# Nanobody mutations at the laminin G-like domain of collagen XXVII

The target is the laminin G-like domain of zebrafish (Danio rerio) collagen alpha-1(XXVII) chain A.

Target sequence: TTRARVTTPTRSLFPPELFWNCTIILSVRSHRLNSAFLFSVLSGNRIQLGLEISPGKLTLHAGPGNAATFLYNLHDGRWHHLAFVINGRSVTLHSPCSESDSGVTQELPVLPERLNPRGTFRLGGSSALLPGVVPFEGAVCQFDVVPSAQAQQNICSAIRRQC

Starting nanobody, numbered sequentially along the chain: QVQLVESGGGSVQAGGSLRLSCAASGRTFSIYYMAWFRQAPGKERENVAVINSDGDITYYAESVKGRFTISRDNAKNTVYLQMNSLKPEDTAVYYCAASSRRGVVGISPGNFDYWGQGTQVTVSS

Predicted structure:
């Protein structure tokens, strides 16, 4: 089991045209019952997008004070295969993704800003810039960002089932 | 078809306590999440607390955390909301809600399939 630590410019993973209509696909397993950011997209010191994993909940942040909350137990020692479909103010979480899964939708308070392509993406190692949280401790098997049009066709087929 | 009936509402002075109950009847085997919402005059309905069937997932709105406790008795298909240290701002109609969705659930009203009629809670200063 290894800790995931990736830092790269945002434009390498998130083309600006895809942010408000994209799907984030991830497969993760947590080793700690704590609160941590799995990933973050920063413009300077300001969070633009990120996933906070806490006991009993997942919070998708799409800007300061702009978040969607999902009640979910990720801290059970198993792999979790998640897809977050972002369409404007609408965030839909699929977990697990199956033929019968319609997902759970939450609405963001405001429309997210476009991502800064010169910003920074971090997977696993963002706690120094986000006060009050610690680095994610766990394993990451998949992290993909796809356009929402492609995701609508084949969300479940894009998820890796074997880690 | 699930019917939810709230009880335990009433008037109390600030600093006091009330305990709300919500009994579910009908096809209760499909209920996984139970929740309390409230709505004050002129405001939108807001989530107060959520509990899953095992009790290992609970959620509390920030405004009530530390003062309110949600619990459930699965043998009776009943959820409770223990409300301590009540404030005038807690005055609202309190609604019981339930969801048949296993796994993930959101906290907004649209994520709950079944609703009670509500019970009034009034906290006077």
């Amino acid at each position: 089991t290894t800790r995931a630590r990736v830092t790269t410019p945002t434009r390498s993973l998130f083309p600006p045209e895809l942010f408000w209509n994209c799907t984030i696909i991830l497969s993760v397993r947590s080793h700690r019952l704590n609160s941590a950011f799995l990933f973050s997209v920063l413009s300077g010191n300001r969070i633009q997008l990120g996933l906070e994993i806490s006991p009993g909940k997942l919070t998708l942040h799409a800007g300061p004070g702009n978040a969607a909350t999902f009640l979910y137990n990720l801290h059970d020692g198993r792999w979790h295969h998640l897809a977050f479909v972002i369409n404007g103010r609408s965030v839909t979480l699929h977990s697990p993704c199956s033929e019968s899964d319609s997902g759970v939708t939450q609405e963001l308070p405001v429309l997210p800003e476009r991502l800064n392509p010169r910003g920074t993406f971090r997977l696993g190692g963002s706690s120094a810039l986000l006060p009050g949280v610690v680095p994610f401790e766990g394993a990451v098997c998949q992290f993909d960002v796809v356009p929402s049009a492609q995701a609508q066709q084949n969300i479940c087929s894009a998820i890796r089932r074997q880690c | 078809q699930v019917q939810l009936v709230e009880s335990g509402g009433g008037s109390v002075q600030a600093g006091g306590s009330l305990r709300l109950s919500c009994a579910a009847s009908g096809r209760t085997f499909s209920i996984y999440y139970m929740a309390w919402f409230r709505q004050a005059p002129g405001k939108e309905r807001e989530n107060v607390a959520v509990i899953n069937s095992d009790g290992d997932i609970t959620y509390y709105a920030e405004s009530v955390k530390g003062r309110f406790t949600i619990s459930r008795d699965n043998a009776k298909n009943t959820v409770y909301l223990q409300m301590n240290s009540l404030k005038p701002e807690d005055t609202a109609v309190y609604y019981c809600a339930a969801s048949s969705r296993r796994g993930v659930v959101g906290i907004s009203p649209g994520n709950f399939d079944y609703w009670g009629q509500g019970t009034q809670v009034t906290v006077s200063s």

All structures are computed, and every statement about binding rests on prediction, not measurement.

## The contacts around target Leu71

The first candidate, Val50Leu in the binder's CDR2, ranks lower than the starting design. Val50 rests against target Leu71, and with leucine in its place the nanobody cannot be positioned reliably. Both side chains are hydrophobic, so the likely problem is leucine's extra length or different branching. The starting sequence remains the working design.

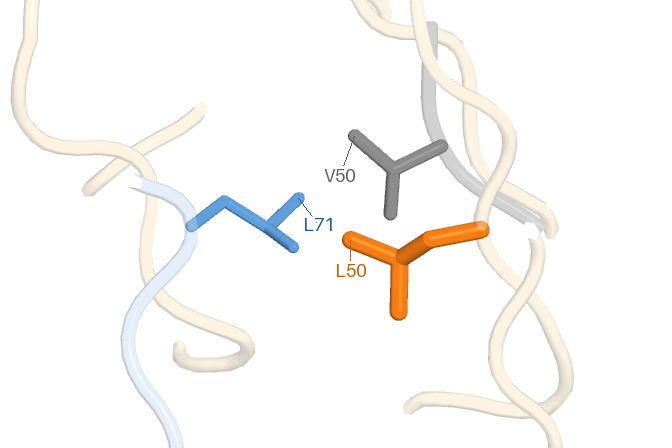
Val50Leu beside target Leu71, with the old side chain in gray, the new one in orange and the target in blue. Here and below, any dashes link polar atoms that lie close in one sampled model; the text counts only contacts that most of the models share.

Gly103Lys + Val104Ser, in CDR3, ranks higher and becomes the working design. Gly103 only grazes target Leu71, whereas the lysine reaches target Glu99, a partner of opposite charge. Binder Val104 lies against target Phe70, Tyr72, Leu93 and Val104, and serine trades this packing for a hydrogen bond to the backbone of target Leu71. Binder Ile57 also gains contact with that leucine. A small hydroxyl may suit the exposed backbone of the target strand, although neither mutation can be credited alone.

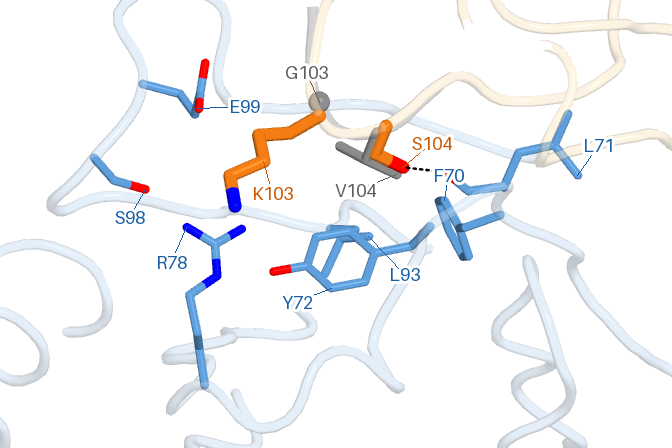
Gly103Lys + Val104Ser with target residues including Phe70, Leu71, Tyr72, Leu93 and Glu99.

## The margins of the interface

With Arg102Tyr + Asn111Leu, the design ranks far lower. In the working design, binder Arg102 has no lasting target partner, and Asn111 lightly brushes target Val104, Thr105 and Gln106. The candidate yields no dependable model of the complex. Replacing two polar CDR3 residues with more hydrophobic ones may be unfavorable at a rim open to water, but such faint contacts do not explain the size of the drop.

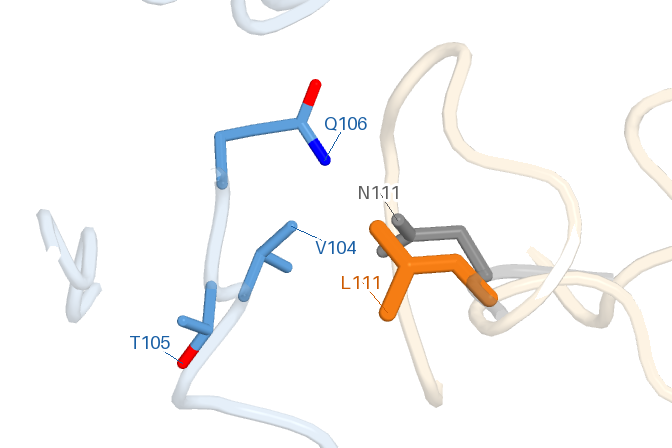
Asn111Leu laid onto the earlier design's pose, near target Val104, Thr105 and Gln106.

Ile57Asn + Gly106Val also ranks far below the working design. Ile57 in CDR2 sits against target Gly56 and Leu71, while Gly106 in CDR3 skims target Thr69, Val104 and Gln106. After the mutations, the binder's placement is uncertain. Asparagine puts a polar amide into a nonpolar contact, and valine may crowd the target or restrict a bend that glycine allows. Either could be responsible.

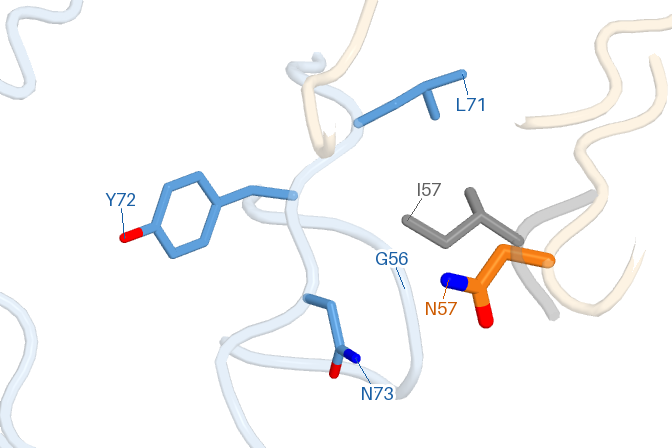
Ile57Asn superimposed on the earlier design's pose, with target Gly56, Leu71, Tyr72 and Asn73.

Phe29Ser + Thr58Ile ranks higher, and both mutations enter the working design. Neither position 29 in CDR1 nor position 58 in CDR2 holds a steady contact with the target, before or after. The neighboring Ile57, however, now also meets target Tyr72. This suggests an indirect adjustment of the loops, with no way to tell which mutation causes it.

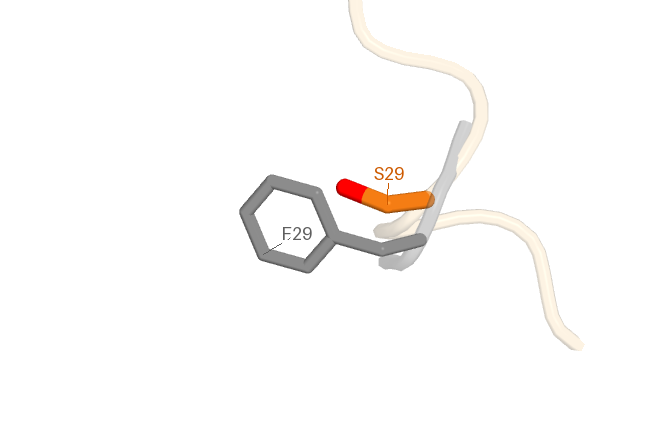
Phe29Ser, with no target residue close enough to be drawn.

## CDR2 and CDR3 along target Thr69 to Asn73

The candidate carrying Ser104Gln + Val105Asp ranks much lower. Binder Ser104 hydrogen bonds to the backbone of target Leu71, and Val105 both leans on that leucine and pairs with it backbone to backbone. No reliable arrangement emerges for the mutated pair. Glutamine is probably too long to reproduce the serine bond, and aspartate would bring a charge against a hydrophobic side chain, where shedding its water is costly.

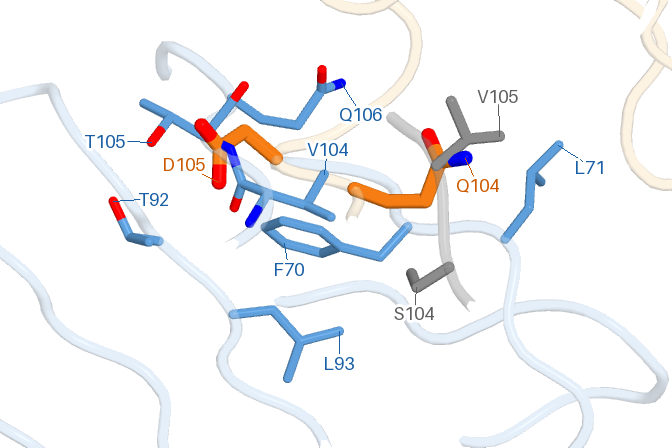
Ser104Gln + Val105Asp laid onto the earlier design's pose, among target residues including Phe70, Leu71, Leu93 and Val104.

Ile57Pro + Asn111Ser likewise ranks far lower. By this stage, binder Ile57 spans target Leu71, Tyr72 and Asn73, and Asn111 forms a hydrogen bond with target Gln106. The candidate's own contacts cannot be read because its position is unresolved. Proline may distort the CDR2 backbone, while the shorter serine may fall out of reach of the target glutamine.

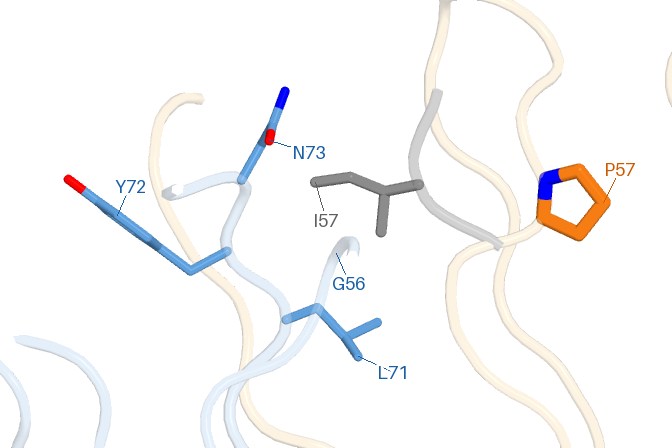
Ile57Pro placed on the earlier design's pose, beside target Gly56, Leu71, Tyr72 and Asn73.

For Ile57Gln + Ile107Gly, the ranking is again much lower. Alongside the CDR2 contacts of Ile57, binder Ile107 covers target Thr69 and Leu71 and uses its backbone to hydrogen bond with target Gln106. Without the two isoleucines, the prediction does not settle on a convincing complex. The pair removes hydrophobic cover from target Leu71 in two places, and glycine could also loosen the backbone that makes the hydrogen bond.

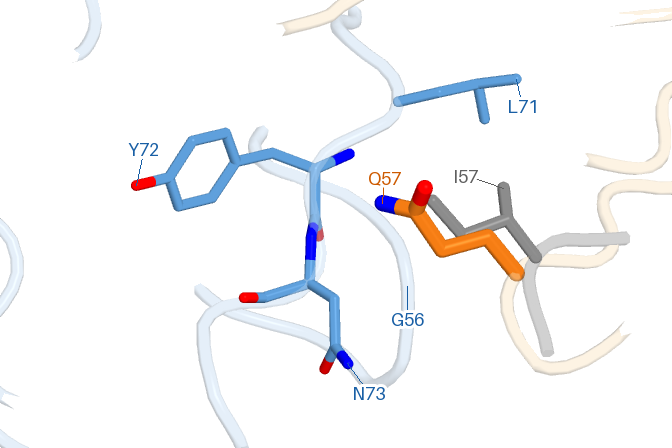
Ile57Gln with target Gly56, Leu71, Tyr72 and Asn73.

Asp56Asn + Ile57Val ranks far lower too. Binder Asp56 makes only marginal contact with target Asn73, next to the stretch that Ile57 occupies. The mutations are chemically modest, removing a negative charge and a single carbon, yet the binder can no longer be placed with confidence. This part of CDR2 may need the charge, the full reach of isoleucine, or both.

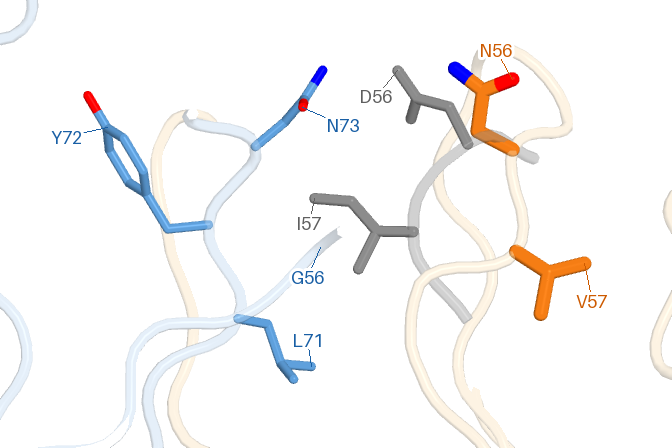
Asp56Asn + Ile57Val near target Gly56, Leu71, Tyr72 and Asn73.

Val105Leu ranks about level with the working design and is not carried forward. Leucine preserves the backbone hydrogen bond to target Leu71 but loses valine's packing against it, and the bond from binder Ser104 to the same residue disappears. The retained backbone pairing may matter more here than the exact shape of the nonpolar side chain. The result also suggests that the serine bond is dispensable in this setting.

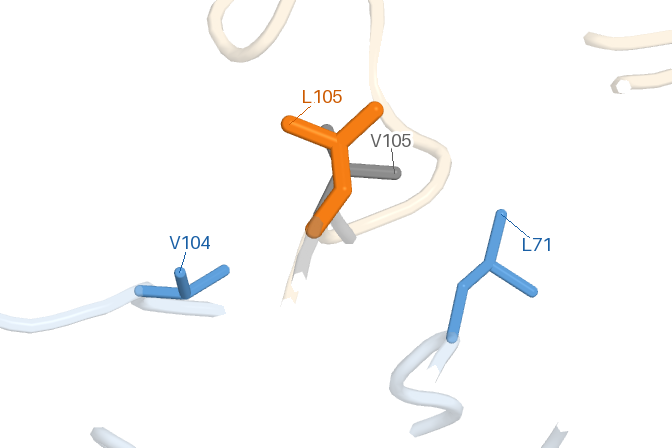
Val105Leu with target Leu71 and Val104.

## The base of CDR3

Phe112Tyr ranks higher and is kept in the working design. The mutation adds a hydroxyl to an aromatic ring near the end of CDR3, where neither residue has a persistent target contact. It might help support the loop or suit a partly exposed position, but the contacts offer no explanation for the gain.

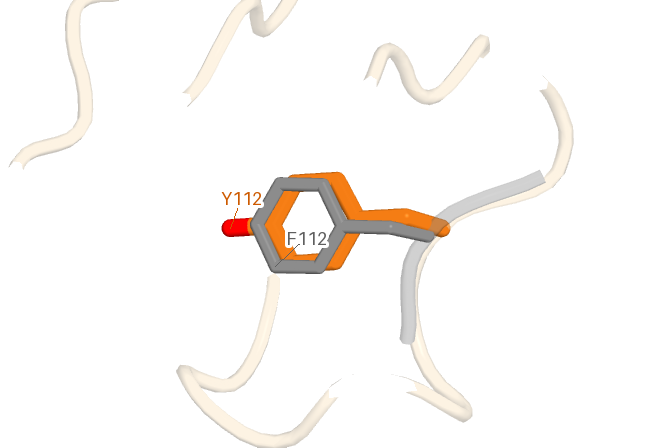
Phe112Tyr, with no target residue near enough to appear.

## Side chains facing target Leu71 and Asn73

Val50Leu + Ser104Gln ranks far below this working design. Binder Val50 packs against target Leu71 while Ser104 bonds to its backbone, and lengthening both leaves no trustworthy pose. Val50Leu already ranks lower alone in the starting sequence, so the drop cannot be assigned wholly to glutamine. Both candidates containing Gln104 are nonetheless consistent with limited room beside the target strand.

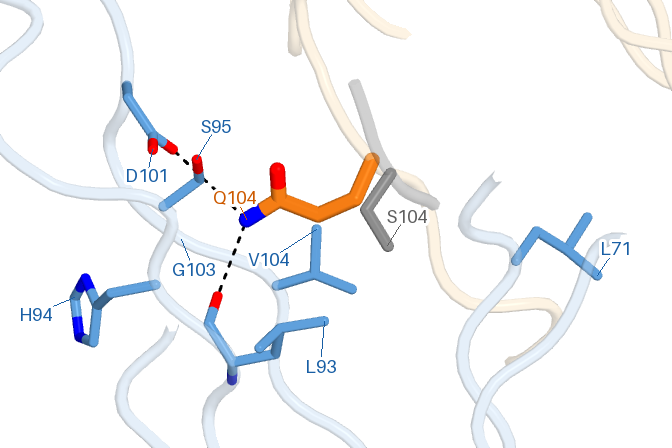
Ser104Gln among target residues including Leu71, Leu93, Ser95 and Val104.

On its own, Ile57Gly ranks far lower. The isoleucine's contacts with target Leu71, Tyr72 and Asn73 vanish, and glycine makes no stable replacement. Binder Asp56 also loses a hydrogen bond to target Asn73, and binder Tyr59 parts from target Lys57. This single mutation isolates the importance of position 57 and suggests that its side chain helps hold the surrounding CDR2 residues against the target.

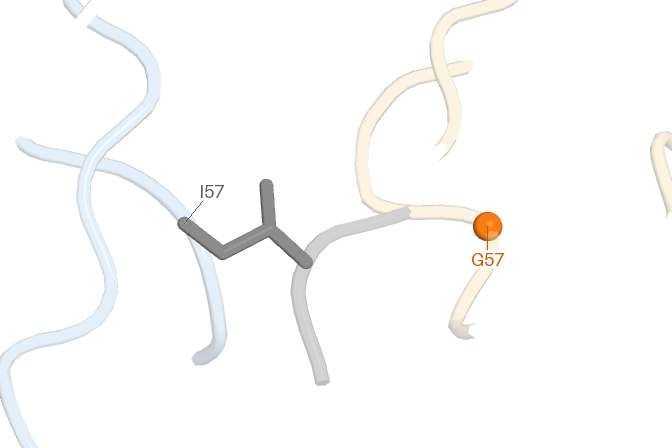
Ile57Gly with the old binder laid onto the new pose and no target residue close enough to be drawn.

Combining Ile57Trp + Lys103Phe gives a candidate that ranks much lower. Before the change, binder Ile57 lies along target Leu71 to Asn73, and Lys103 now only brushes target Leu71, Tyr72 and Ser95. With the two aromatic residues, the binding geometry is left in doubt. Tryptophan may be too bulky for the space that isoleucine fills, although replacing the charged lysine could also contribute.

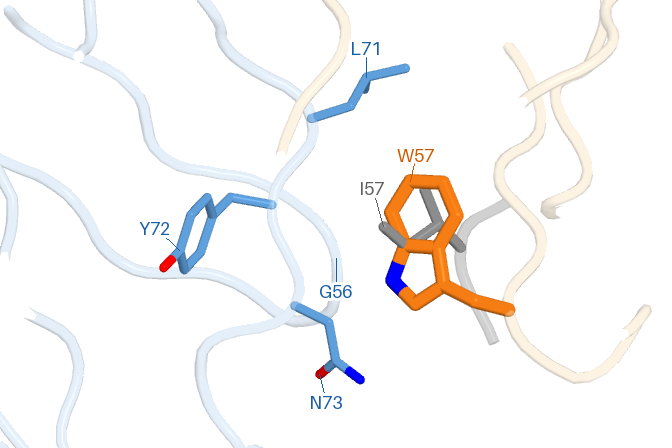
Ile57Trp beside target Gly56, Leu71, Tyr72 and Asn73.

## The target loop at Asp101

Arg101Ser ranks lower, leaving the working design unchanged. Binder Arg101 forms a salt bridge with target Asp101 and lies against target Val104, whereas serine maintains neither contact. Arginine probably suits this site because it offers both a positive tip for the carboxylate and a long stem for the valine.

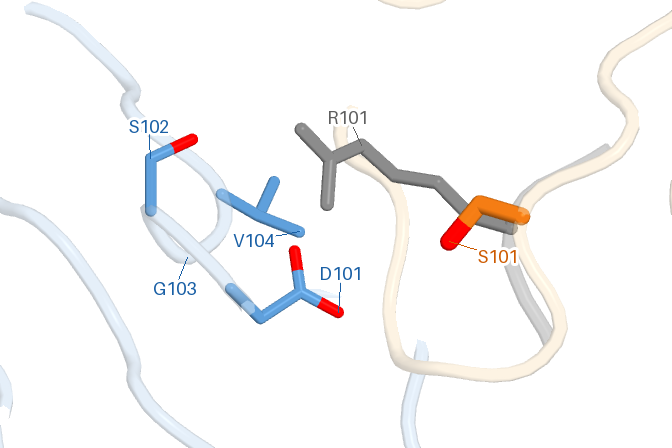
Arg101Ser with target Asp101, Ser102, Gly103 and Val104.

## The whole interface

The best design carries Phe29Ser + Thr58Ile + Gly103Lys + Val104Ser + Phe112Tyr. It ranks far higher than the starting nanobody, and its interface is predicted with moderate confidence.

Final sequence: QVQLVESGGGSVQAGGSLRLSCAASGRTSSIYYMAWFRQAPGKERENVAVINSDGDIIYYAESVKGRFTISRDNAKNTVYLQMNSLKPEDTAVYYCAASSRRKSVGISPGNYDYWGQGTQVTVSS

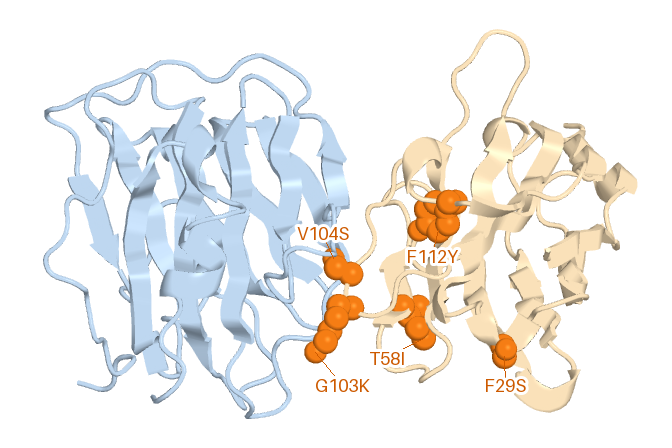
The final complex, with the target in pale blue, the binder in pale orange and the side chains that differ from the start as orange spheres.

The predictions favor a binder that surrounds target Leu71 with closely fitted hydrophobic groups, supplied here by Val50, Ile57, Tyr59, Val105 and Ile107. Isoleucine at 57 has the strongest support, since every candidate replacing it ranks far lower, although only glycine is tested alone. Valine is preferred to leucine at 50, while position 105 accepts either with its backbone pairing intact.

Polar contacts frame this center in the model. Binder Arg101 provides a long, positive side chain for target Asp101, and a small serine at 104 reaches the backbone of target Leu71. Binder Asp56 hydrogen bonds to target Asn73, while Ser108 and the Ile107 backbone engage target Gln106. Away from direct contact, the predictions favor Tyr112 and the combination of Ser29 with Ile58.

The clearest changes to avoid are removing the side chain at binder position 57, lengthening Val50 and giving up the Arg101 salt bridge. The paired mutations add more tentative warnings against glutamine at 104, a negative charge at 105, glycine at 107, and added hydrophobic bulk at the CDR3 margins.